Editing an antibody Fv against an S100 protein

A helical arginine stood at the middle of this site on Protein S100 (from Amniota), and both chains of the starting antibody Fv converged on it. The structures here were computed rather than measured, so every effect on binding should be read as a prediction.

Target sequence: MAKMSSPTETERCIESLIAVFQKYAGKDGNKTNLSKTEFLSFMNTELAAFTKSQKDAGVLDRMMKRLDVNSDGQLDFQEFLNLIGGLAVACHESLTSSRKFI

Starting Fv: VH: QVQLVQSGAEVKKPGSSVKVSCKASGGTFVLDLIHWVRQAPGQGLEWIGRILVMAGKANYNQKFKGRATITADKSTSTAYMELSSLRSEDTAVYYCARISLIGPGEEYYWGQGTLVTVSS VL: QIQLTQSPSSLSASVGDRVTITCSASSSDSDIYWYQQKPGKAPKAWIYYNTNLVSGVPSRFSGSGSGTDYTLTISSLQPEDFATYYCQQEYGVLWTFGGGTKVEIK

Computed backbone of the complex, before any changes:
Amino acid sequence: MAKMSSPTETERCIESLIAVFQKYAGKDGNKTNLSKTEFLSFMNTELAAFTKSQKDAGVLDRMMKRLDVNSDGQLDFQEFLNLIGGLAVACHESLTSSRKFI
Amino acid sequence: QVQLVQSGAEVKKPGSSVKVSCKASGGTFVLDLIHWVRQAPGQGLEWIGRILVMAGKANYNQKFKGRATITADKSTSTAYMELSSLRSEDTAVYYCARISLIGPGEEYYWGQGTLVTVSS
Amino acid sequence: QIQLTQSPSSLSASVGDRVTITCSASSSDSDIYWYQQKPGKAPKAWIYYNTNLVSGVPSRFSGSGSGTDYTLTISSLQPEDFATYYCQQEYGVLWTFGGGTKVEIK
């Protein structure tokens, strides 16, 4: 992985997303992809607020299968970023349309 | 109030193409899976394909590979299905159906359907 | 190659009858949906994830099954239940529909 010298704030965010992916990916030998177990660990650890009502493994399993566009049973980094981007859009829309103190 | 509104009925000649639109409102479009299904008169439901909007990537029923193209435009929250080289047996009502990847609801919501008639 | 075999293709029953529609999947790793469709209308989601009723669906409907064999049951058929019912399997990115069951009252 190339490192950015004197990174801007956005570059730090990109590096952090890569680091999070790598933290969970490849514990079973494939560092380029998240397995189902690694995906569940990521969702329940890093996105616990979003998954609290979805702790049922069946729900997260269906989510992973829907994200897995190439149907290989794993999520690559692009599929991971697609999820993160979708969540970022959802969060942005919620913040612009709702009161936080209600 | 998740809604899908489809474009109006079309009459097409054999050999031409049709592009049906499916405009989404409510929910968050980038999180949507959108499926396309058709139903010929008096027949059952037949899956054409789907798009994962966040990826901009479609998967197709093998029967329609080479003729169907499914796309989405995030700026207008609209999905499209284009079917080329039309034949009379492509006469059908075309439906879109959506579900969000994230959320408490786990049922698909359907558009009202678009009648496409292919006749000489 | 995903296939759903739905039976029967049609049935006639009286108001108050118990009706059962079956759906057999070629793969056991699947989610089954059920839809109700009335003539000239789009399909309506009826049951999701094998057994869960969509909000507003009457409690006389139930879904059951696991593995490859699933059923939709109407415990006491009502006049408004005239419709065609479809099972649908979501297997990864692929959808497959059963052939449909037309329910006629008589």
């Amino acid at each position: 992985m190339a490192k950015m010298s004197s990174p801007t704030e956005t570059e730090r965010c990109i590096e952090s997303l890569i680091a999070v992916f790598q933290k969970y990916a490849g514990k079973d030998g494939n560092k380029t992809n998240l397995s189902k177990t690694e995906f569940l660990s990521f969702m329940n650890t890093e996105l616990a607020a979003f998954t609290k009502s979805q702790k049922d493994a069946g729900v997260l399993d269906r989510m992973m299968k829907r994200l897995d566009v190439n149907s290989d049973g794993q999520l690559d980094f692009q599929e991971f970023l697609n999820l993160i981007g979708g969540l970022a859009v959802a969060c942005h829309e919620s913040l612009t349309s709702s009161r936080k103190f209600i | 109030q998740v809604q899908l509104v489809q474009s109006g009925a079309e009459v097409k000649k054999p050999g031409s193409s049709v592009k049906v639109s499916c405009k989404a409102s409510g929910g968050t479009f980038v999180l949507d899976l959108i499926h396309w299904v058709r139903q010929a008169p008096g027949q059952g439901l037949e899956w054409i394909g789907r798009i994962l909007v966040m990826a901009g990537k479609a998967n197709y029923n093998q029967k329609f590979k080479g003729r169907a193209t499914i796309t989405a435009d995030k700026s207008t929250s609209t999905a499209y299905m284009e079917l080329s080289s039309l034949r009379s047996e492509d006469t059908a009502v075309y439906y879109c159906a959506r579900i969000s990847l994230i959320g408490p609801g786990e049922e698909y919501y359907w558009g009202q359907g678009t009648l496409v008639t292919v006749s000489s | 190659q995903i296939q759903l075999t739905q039976s029967p293709s049609s049935l006639s029953a009286s108001v108050g009858d118990r009706v059962t529609i079956t759906c057999s999947a070629s793969s056991s790793d699947s989610d089954i949906y059920w839809y109700q469709q009335k003539p000239g209308k789009a399909p309506k989601a009826w049951i999701y994830y094998n057994t869960n009723l969509v909000s507003g669906v009457p409690s006389r409907f139930s879904g059951s099954g696991s593995g490859t064999d699933y059923t939709l049951t109407i415990s006491s058929l009502q006049p408004e239940d005239f419709a065609t019912y479809y099972c649908q399997q979501e297997y990864g990115v692929l959808w497959t529909f059963g052939g449909g069951t037309k329910v006629e009252i008589k």

Numbering runs sequentially along each chain, not by an antibody scheme. Antibody residues are marked heavy-chain or light-chain, and unmarked residues belong to the target. The central arginine was Arg66, and the site also included the basic Arg62 and Lys65 and the hydrophobic Met63, Leu67, Val69, Leu83 and Leu87. Each step was made from, and compared with, the best design so far, called the reference.

Step 1. Heavy-chain p.Met54Leu and p.Ile99Thr changed a CDR-H2 methionine lying against Asn82 and a CDR-H3 isoleucine that grazed Arg66. Predicted affinity was about the same, and neither edit was kept. Both replacements preserved those contacts. Arg66 lost its salt bridge to heavy-chain Glu106 but gained a hydrogen bond from heavy-chain Tyr108, perhaps an even trade.

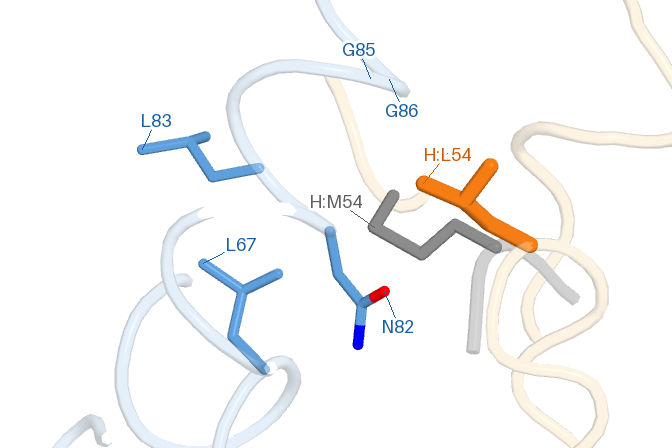
Heavy-chain p.Met54Leu near Asn82 and Leu83, with the old side chain gray, the new one orange and target residues blue. Only one of the repeated predictions is pictured each time, with dashes for its possible hydrogen bonds; only those that persist from model to model count as bonds in the text.

Step 2. Heavy-chain p.Arg50Glu reversed the charge of a CDR-H2 residue hydrogen-bonded to the Arg66 backbone, while heavy-chain p.Leu101Ile reshaped a CDR-H3 contact with Arg66 and Leu67. The modelled interface held level, so the reference stayed. The glutamate found no lasting partner, whereas the isoleucine kept the leucine's contacts. New packing between heavy-chain Ile102 and Leu83 may have helped offset the missing bond.

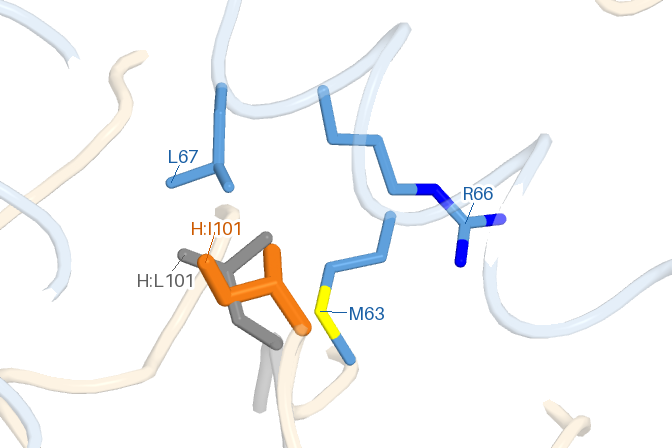
Heavy-chain p.Leu101Ile with target Met63, Arg66 and Leu67.

Step 3. Heavy-chain p.Leu52Gly removed a CDR-H2 side chain resting on Leu67 and Val69, and light-chain p.Tyr33Phe removed the hydroxyl of a CDR-L1 tyrosine hydrogen-bonded to Arg66. The pair was expected to reduce affinity and was dropped. The antibody could not be placed reliably, leaving no contacts to interpret. Lost packing, a looser loop or the missing hydrogen bond could each have contributed.

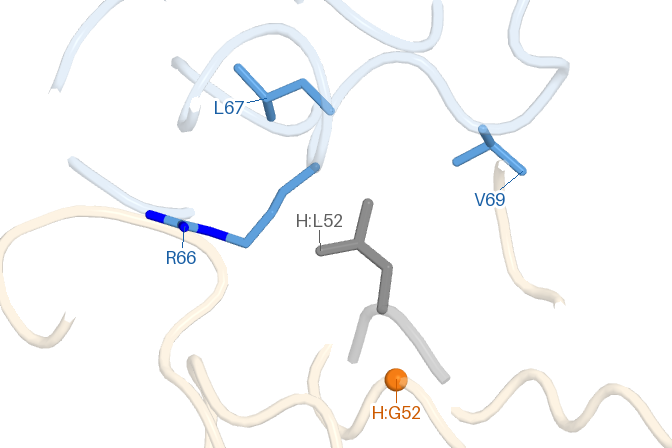
Heavy-chain p.Leu52Gly beside target Arg66, Leu67 and Val69.

Step 4. Heavy-chain p.Ile99Leu, at the fringe of Arg66, came with light-chain p.Asp29Leu, which replaced a CDR-L1 aspartate salt-bridged to Lys65. There was no clear predicted gain or loss, and both were left behind. The heavy-chain leucine still only brushed Arg66, and the light-chain leucine made no stable contact. The Lys65 bridge therefore seemed to contribute little, as is common when water competes for an ion pair.

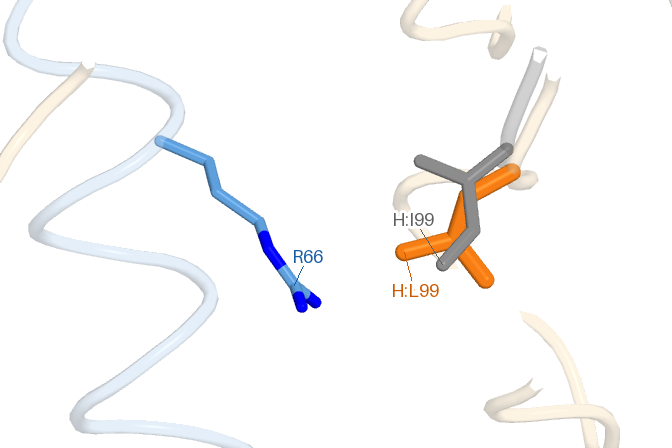
Heavy-chain p.Ile99Leu with target Arg66.

Step 5. Heavy-chain p.Leu101Arg put a positive charge where leucine had leaned on Arg66 and Leu67. Predicted affinity was lower, and the leucine stayed. The arginine settled on nothing, heavy-chain Ile102 shifted from Leu87 to Met63 and Leu67, and heavy-chain Leu52 lost Leu67. Since isoleucine had been tolerated, this spot probably suited an aliphatic group better than a cation next to Arg66.

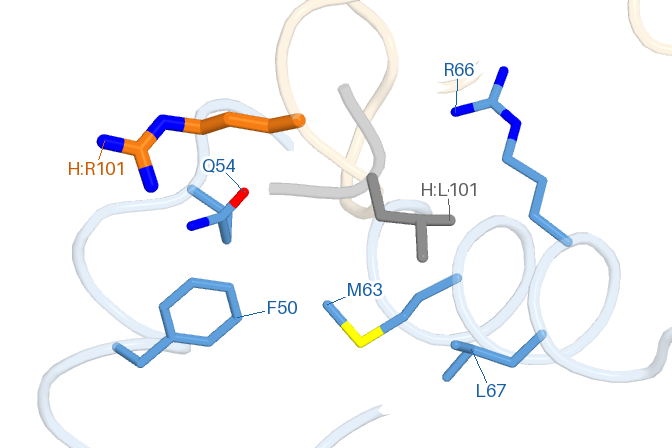
Heavy-chain p.Leu101Arg among target Met63, Arg66 and Leu67.

Step 6. In CDR-H1, heavy-chain p.Leu33Tyr enlarged a side chain that sat against Arg66. The result was a large predicted loss, and the edit was discarded. No trustworthy bound arrangement emerged. The rigid ring may have been too big for the space beside Arg66, although no contacts were available to confirm that.

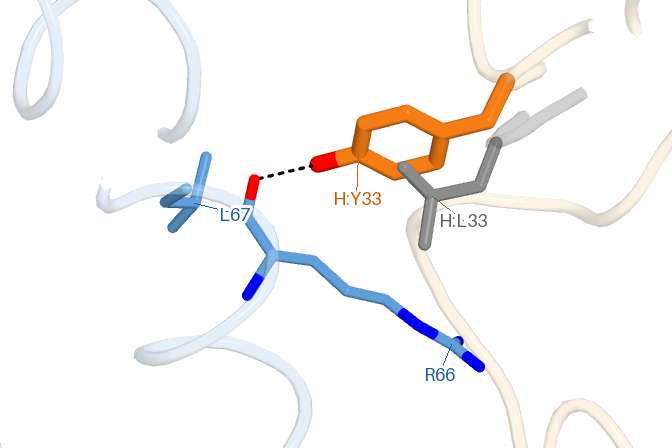
Heavy-chain p.Leu33Tyr next to target Arg66 and Leu67.

Step 7. Heavy-chain p.Ile102Pro replaced the CDR-H3 residue touching Leu87. The edit was expected to hurt and was not adopted. Proline reached Met63 and Leu83 as well as Leu87, but heavy-chain Thr28 lost its hydrogen bond to Glu93 and heavy-chain Glu106 its salt bridge to Arg66. Proline's restricted backbone may have altered how the antibody sat, outweighing the added packing.

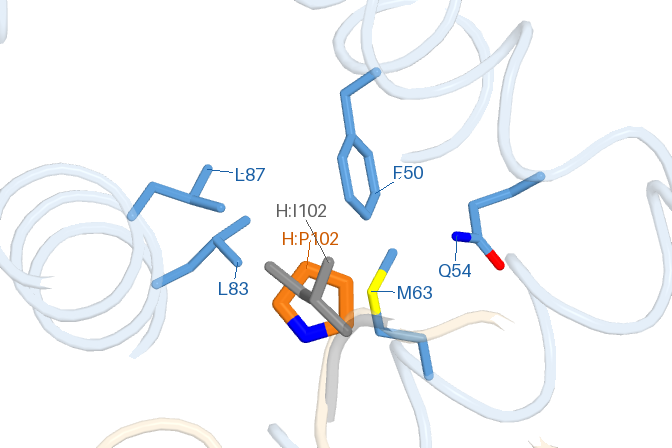
Heavy-chain p.Ile102Pro with target Met63, Leu83 and Leu87.

Step 8. Light-chain p.Tyr49Phe took the hydroxyl off a CDR-L2 ring lying against Arg62. Predicted affinity hardly moved, and the reference kept its tyrosine. Phenylalanine met Arg62 in the same way, suggesting that the hydroxyl had added little.

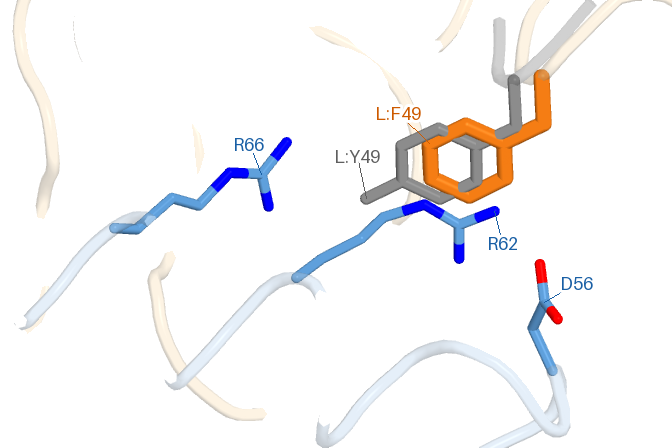
Light-chain p.Tyr49Phe near target Asp56, Arg62 and Arg66.

Step 9. Heavy-chain p.Thr28Arg and p.Leu33Glu changed the CDR-H1 residues that hydrogen-bonded to Glu93 and rested on Arg66, respectively. Together they were expected neither to help nor to hurt, and were not retained. The arginine hydrogen-bonded to Ser94 and the backbones of Ala90 and Lys100, and touched target Phe101. The glutamate kept the Arg66 packing and added a salt bridge. Meanwhile heavy-chain Glu106 lost its bridge to Arg66 and light-chain Asp31 its bridge to Arg62, possibly cancelling the gains.

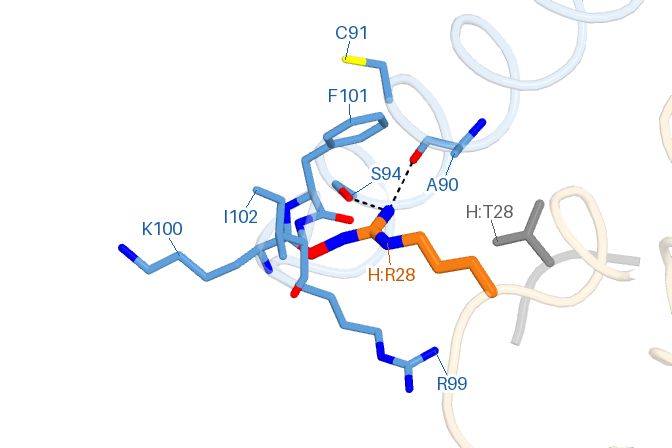
Heavy-chain p.Thr28Arg with target Ala90, Ser94, Lys100 and Phe101.

Step 10. Heavy-chain p.Thr28Ser trimmed the partner of Glu93, and heavy-chain p.Ile102Asn made the residue on Leu87 polar. The modelled interface improved, and this design became the reference. Serine kept the Glu93 bond, while asparagine lay against Phe50, Gln54 and Met63 and hydrogen-bonded to Gln54. Arg66 gained bonds to the backbone of heavy-chain Leu101 and heavy-chain Gly103, giving up its links to heavy-chain Glu106, light-chain Tyr33 and light-chain Glu90. The CDR-H3 rearrangement was a plausible cause, but neither edit was tested alone.

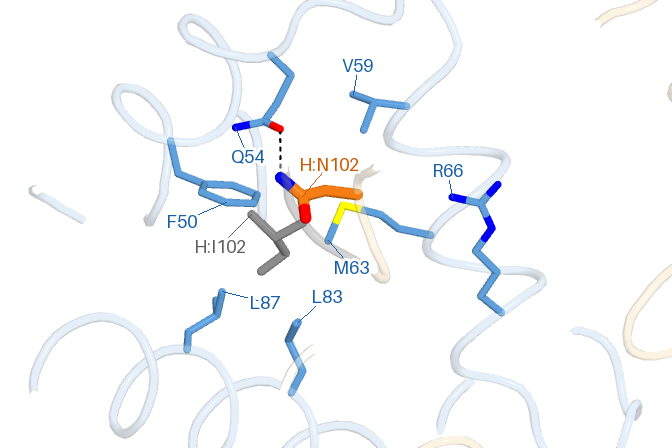
Heavy-chain p.Ile102Asn among target Phe50, Gln54, Met63 and Leu87.

Step 11. Heavy-chain p.Ala55Phe put a ring on a small CDR-H2 residue that touched Asn82. This edit was expected to enhance affinity and was carried forward. The phenylalanine spanned Leu67, Val69, Glu79 and Asn82, probably covering nonpolar surface that alanine could not reach. Heavy-chain Met54 also moved from Asn82 to Leu83, and light-chain Glu90 regained its salt bridge with Arg66.

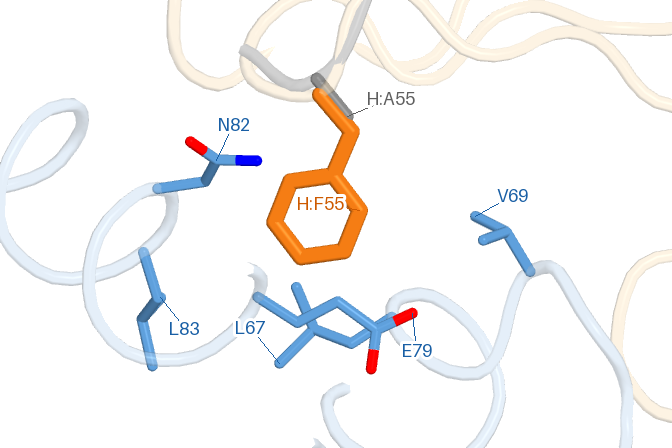
Heavy-chain p.Ala55Phe with target Leu67, Val69, Glu79 and Asn82.

Step 12. Heavy-chain p.Leu33Phe swapped the leucine on Arg66 for an aromatic side chain without a hydroxyl. Predicted affinity was far lower, so the reference stood. As with tyrosine, the complex could not be modelled with confidence. Glutamate had been tolerated here in step 9, which pointed to ring bulk more than polarity as the difficulty.

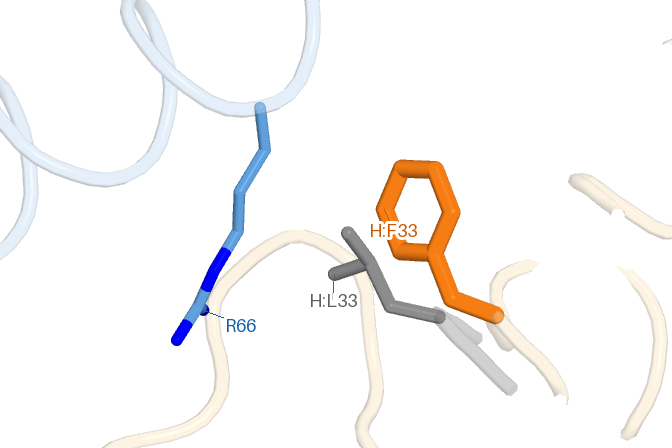
Heavy-chain p.Leu33Phe beside target Arg66.

Step 13. Heavy-chain p.Leu31Tyr replaced a CDR-H1 leucine in contact with Ala90. The modelled interface deteriorated sharply, and the edit was set aside. Tyrosine lay on Gly86 and Leu87 instead, and heavy-chain Val30 also lost Ala90. The larger side chain probably disturbed the loop's close fit against the small residues of this helix.

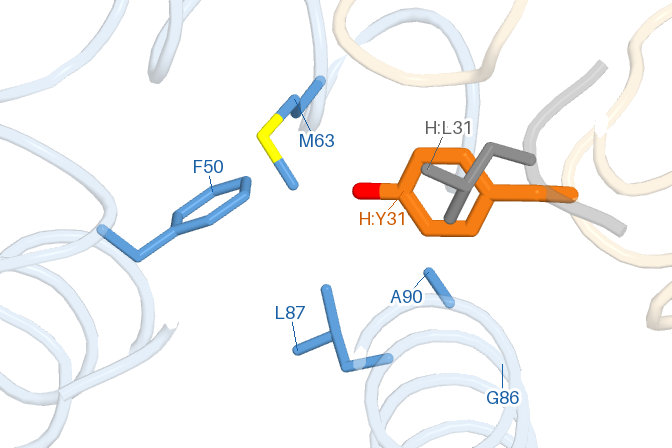
Heavy-chain p.Leu31Tyr near target Gly86, Leu87 and Ala90.

Step 14. Heavy-chain p.Asn102Phe exchanged the asparagine that contacted Phe50, Gln54 and Met63. Predicted affinity was essentially unchanged, and asparagine remained. The ring reached Met43, Phe50, Met63, Leu83 and Leu87, and the residue's backbone now bonded to Gln54. Next door, heavy-chain Leu101 lost Met63, Leu67 and its backbone bond to Arg66, though it gained packing on that arginine. One residue seemed to profit at its neighbour's expense.

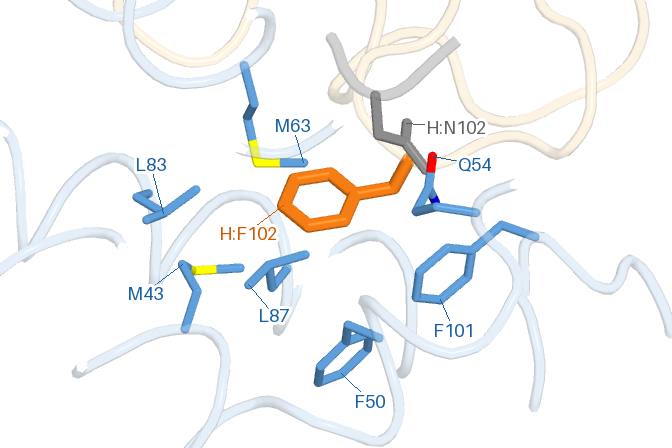
Heavy-chain p.Asn102Phe among target Met43, Phe50, Gln54, Met63, Leu83 and Leu87.

Step 15. Heavy-chain p.Tyr108Val shrank a CDR-H3 residue that only skimmed Arg66. The outcome was a predicted gain, and valine joined the reference. It made no persistent target contact, and the backbone bond from heavy-chain Gly103 to Arg66 disappeared. The contacts did not explain the gain; an indirect effect on loop shape was one possibility.

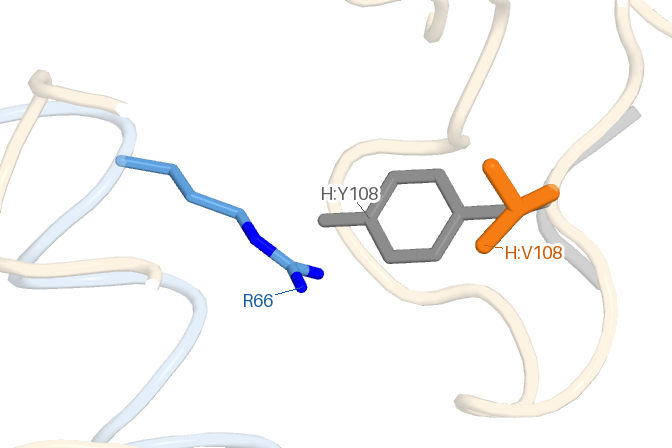
Heavy-chain p.Tyr108Val with target Arg66.

Step 16. Heavy-chain p.Ser100Tyr enlarged a CDR-H3 residue whose backbone hydrogen-bonded to Arg66. No real change in affinity was predicted, and the serine was retained. The bond survived, presumably because it did not depend on the side chain. New contacts from heavy-chain Met54 to Asn82 and light-chain Tyr49 to Asp56 brought no evident benefit.

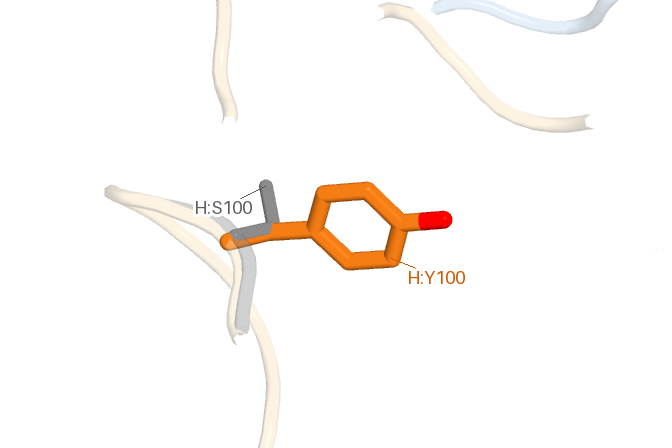
Heavy-chain p.Ser100Tyr, with no target residue near enough to be drawn.

Step 17. Light-chain p.Tyr49Arg substituted a cation for the ring on Arg62. The modelled interface fared about the same, and the edit was not taken up. The arginine still lay against Arg62 despite their like charges, while light-chain Asp31 lost its salt bridge there. The restored bond from heavy-chain Gly103 to Arg66, and contact between heavy-chain Leu31 and target Phe101, may have compensated.

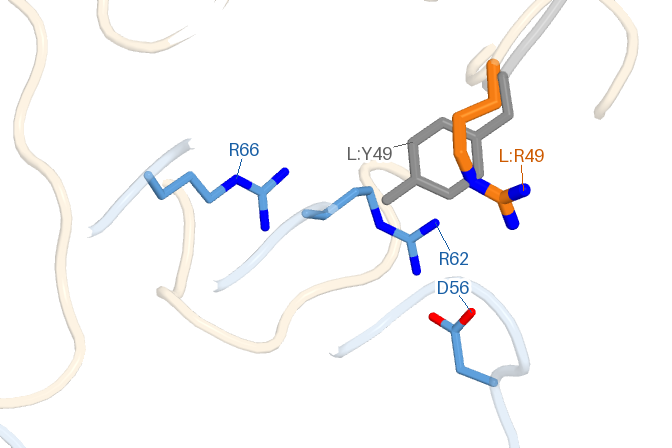
Light-chain p.Tyr49Arg beside target Asp56, Arg62 and Arg66.

Step 18. Light-chain p.Glu90Trp replaced the CDR-L3 glutamate salt-bridged to Arg66. It was expected to reduce affinity greatly and was rejected. Tryptophan made only glancing contact with Arg66. Heavy-chain Ile99 also lost its packing there, heavy-chain Val30 left Ala90, and light-chain Asp31 lost its bridge to Arg62. Because step 10 had improved despite losing this glutamate's bridge, the indole's bulk probably mattered alongside the missing charge.

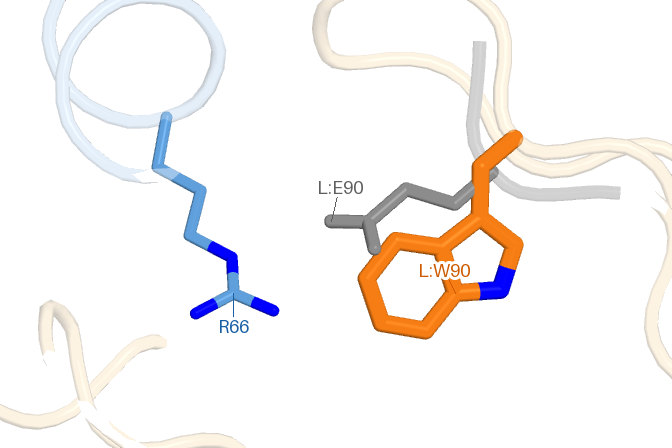
Light-chain p.Glu90Trp with target Arg66.

The best design overall was the reference from step 15, carrying heavy-chain p.Thr28Ser, p.Ala55Phe, p.Ile102Asn and p.Tyr108Val with an unchanged light chain. Its predicted affinity was far higher than that of the start, and its interface was modelled with confidence.

Final Fv: VH: QVQLVQSGAEVKKPGSSVKVSCKASGGSFVLDLIHWVRQAPGQGLEWIGRILVMFGKANYNQKFKGRATITADKSTSTAYMELSSLRSEDTAVYYCARISLNGPGEEVYWGQGTLVTVSS VL: QIQLTQSPSSLSASVGDRVTITCSASSSDSDIYWYQQKPGKAPKAWIYYNTNLVSGVPSRFSGSGSGTDYTLTISSLQPEDFATYYCQQEYGVLWTFGGGTKVEIK

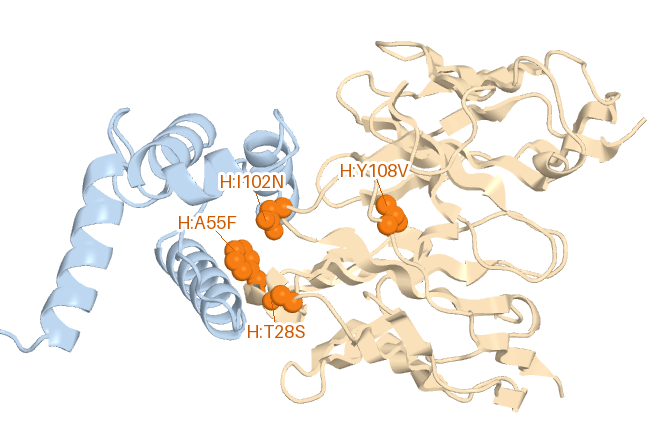
The whole final complex, with the target pale blue, the antibody pale orange and side chains that differ from the start as orange spheres.

The predictions favored a snug enclosure for Arg66. It consisted of heavy-chain Leu33 alongside, backbone hydrogen bonds from heavy-chain positions 100 and 101, and an acid at light-chain position 90. On the neighbouring hydrophobic surface they favored an aliphatic residue at heavy-chain 101, an aromatic ring at heavy-chain 55, leucine over tyrosine at heavy-chain 31 and, less certainly, leucine at heavy-chain 52.

Heavy-chain 102 could be asparagine or phenylalanine, both of which reached Phe50 and Met63 and hydrogen-bonded to Gln54. Valine was preferred to tyrosine at heavy-chain 108 for reasons the contacts did not reveal. Light-chain positions 29 and 49, facing Lys65 and Arg62, were forgiving of the edits tried.

The changes to avoid, by these predictions, were aromatic rings at heavy-chain 31 and 33, tryptophan at light-chain 90, arginine at heavy-chain 101 and proline at heavy-chain 102. Added contacts alone were a poor guide, since a new side chain often gained them while other parts of the interface let go.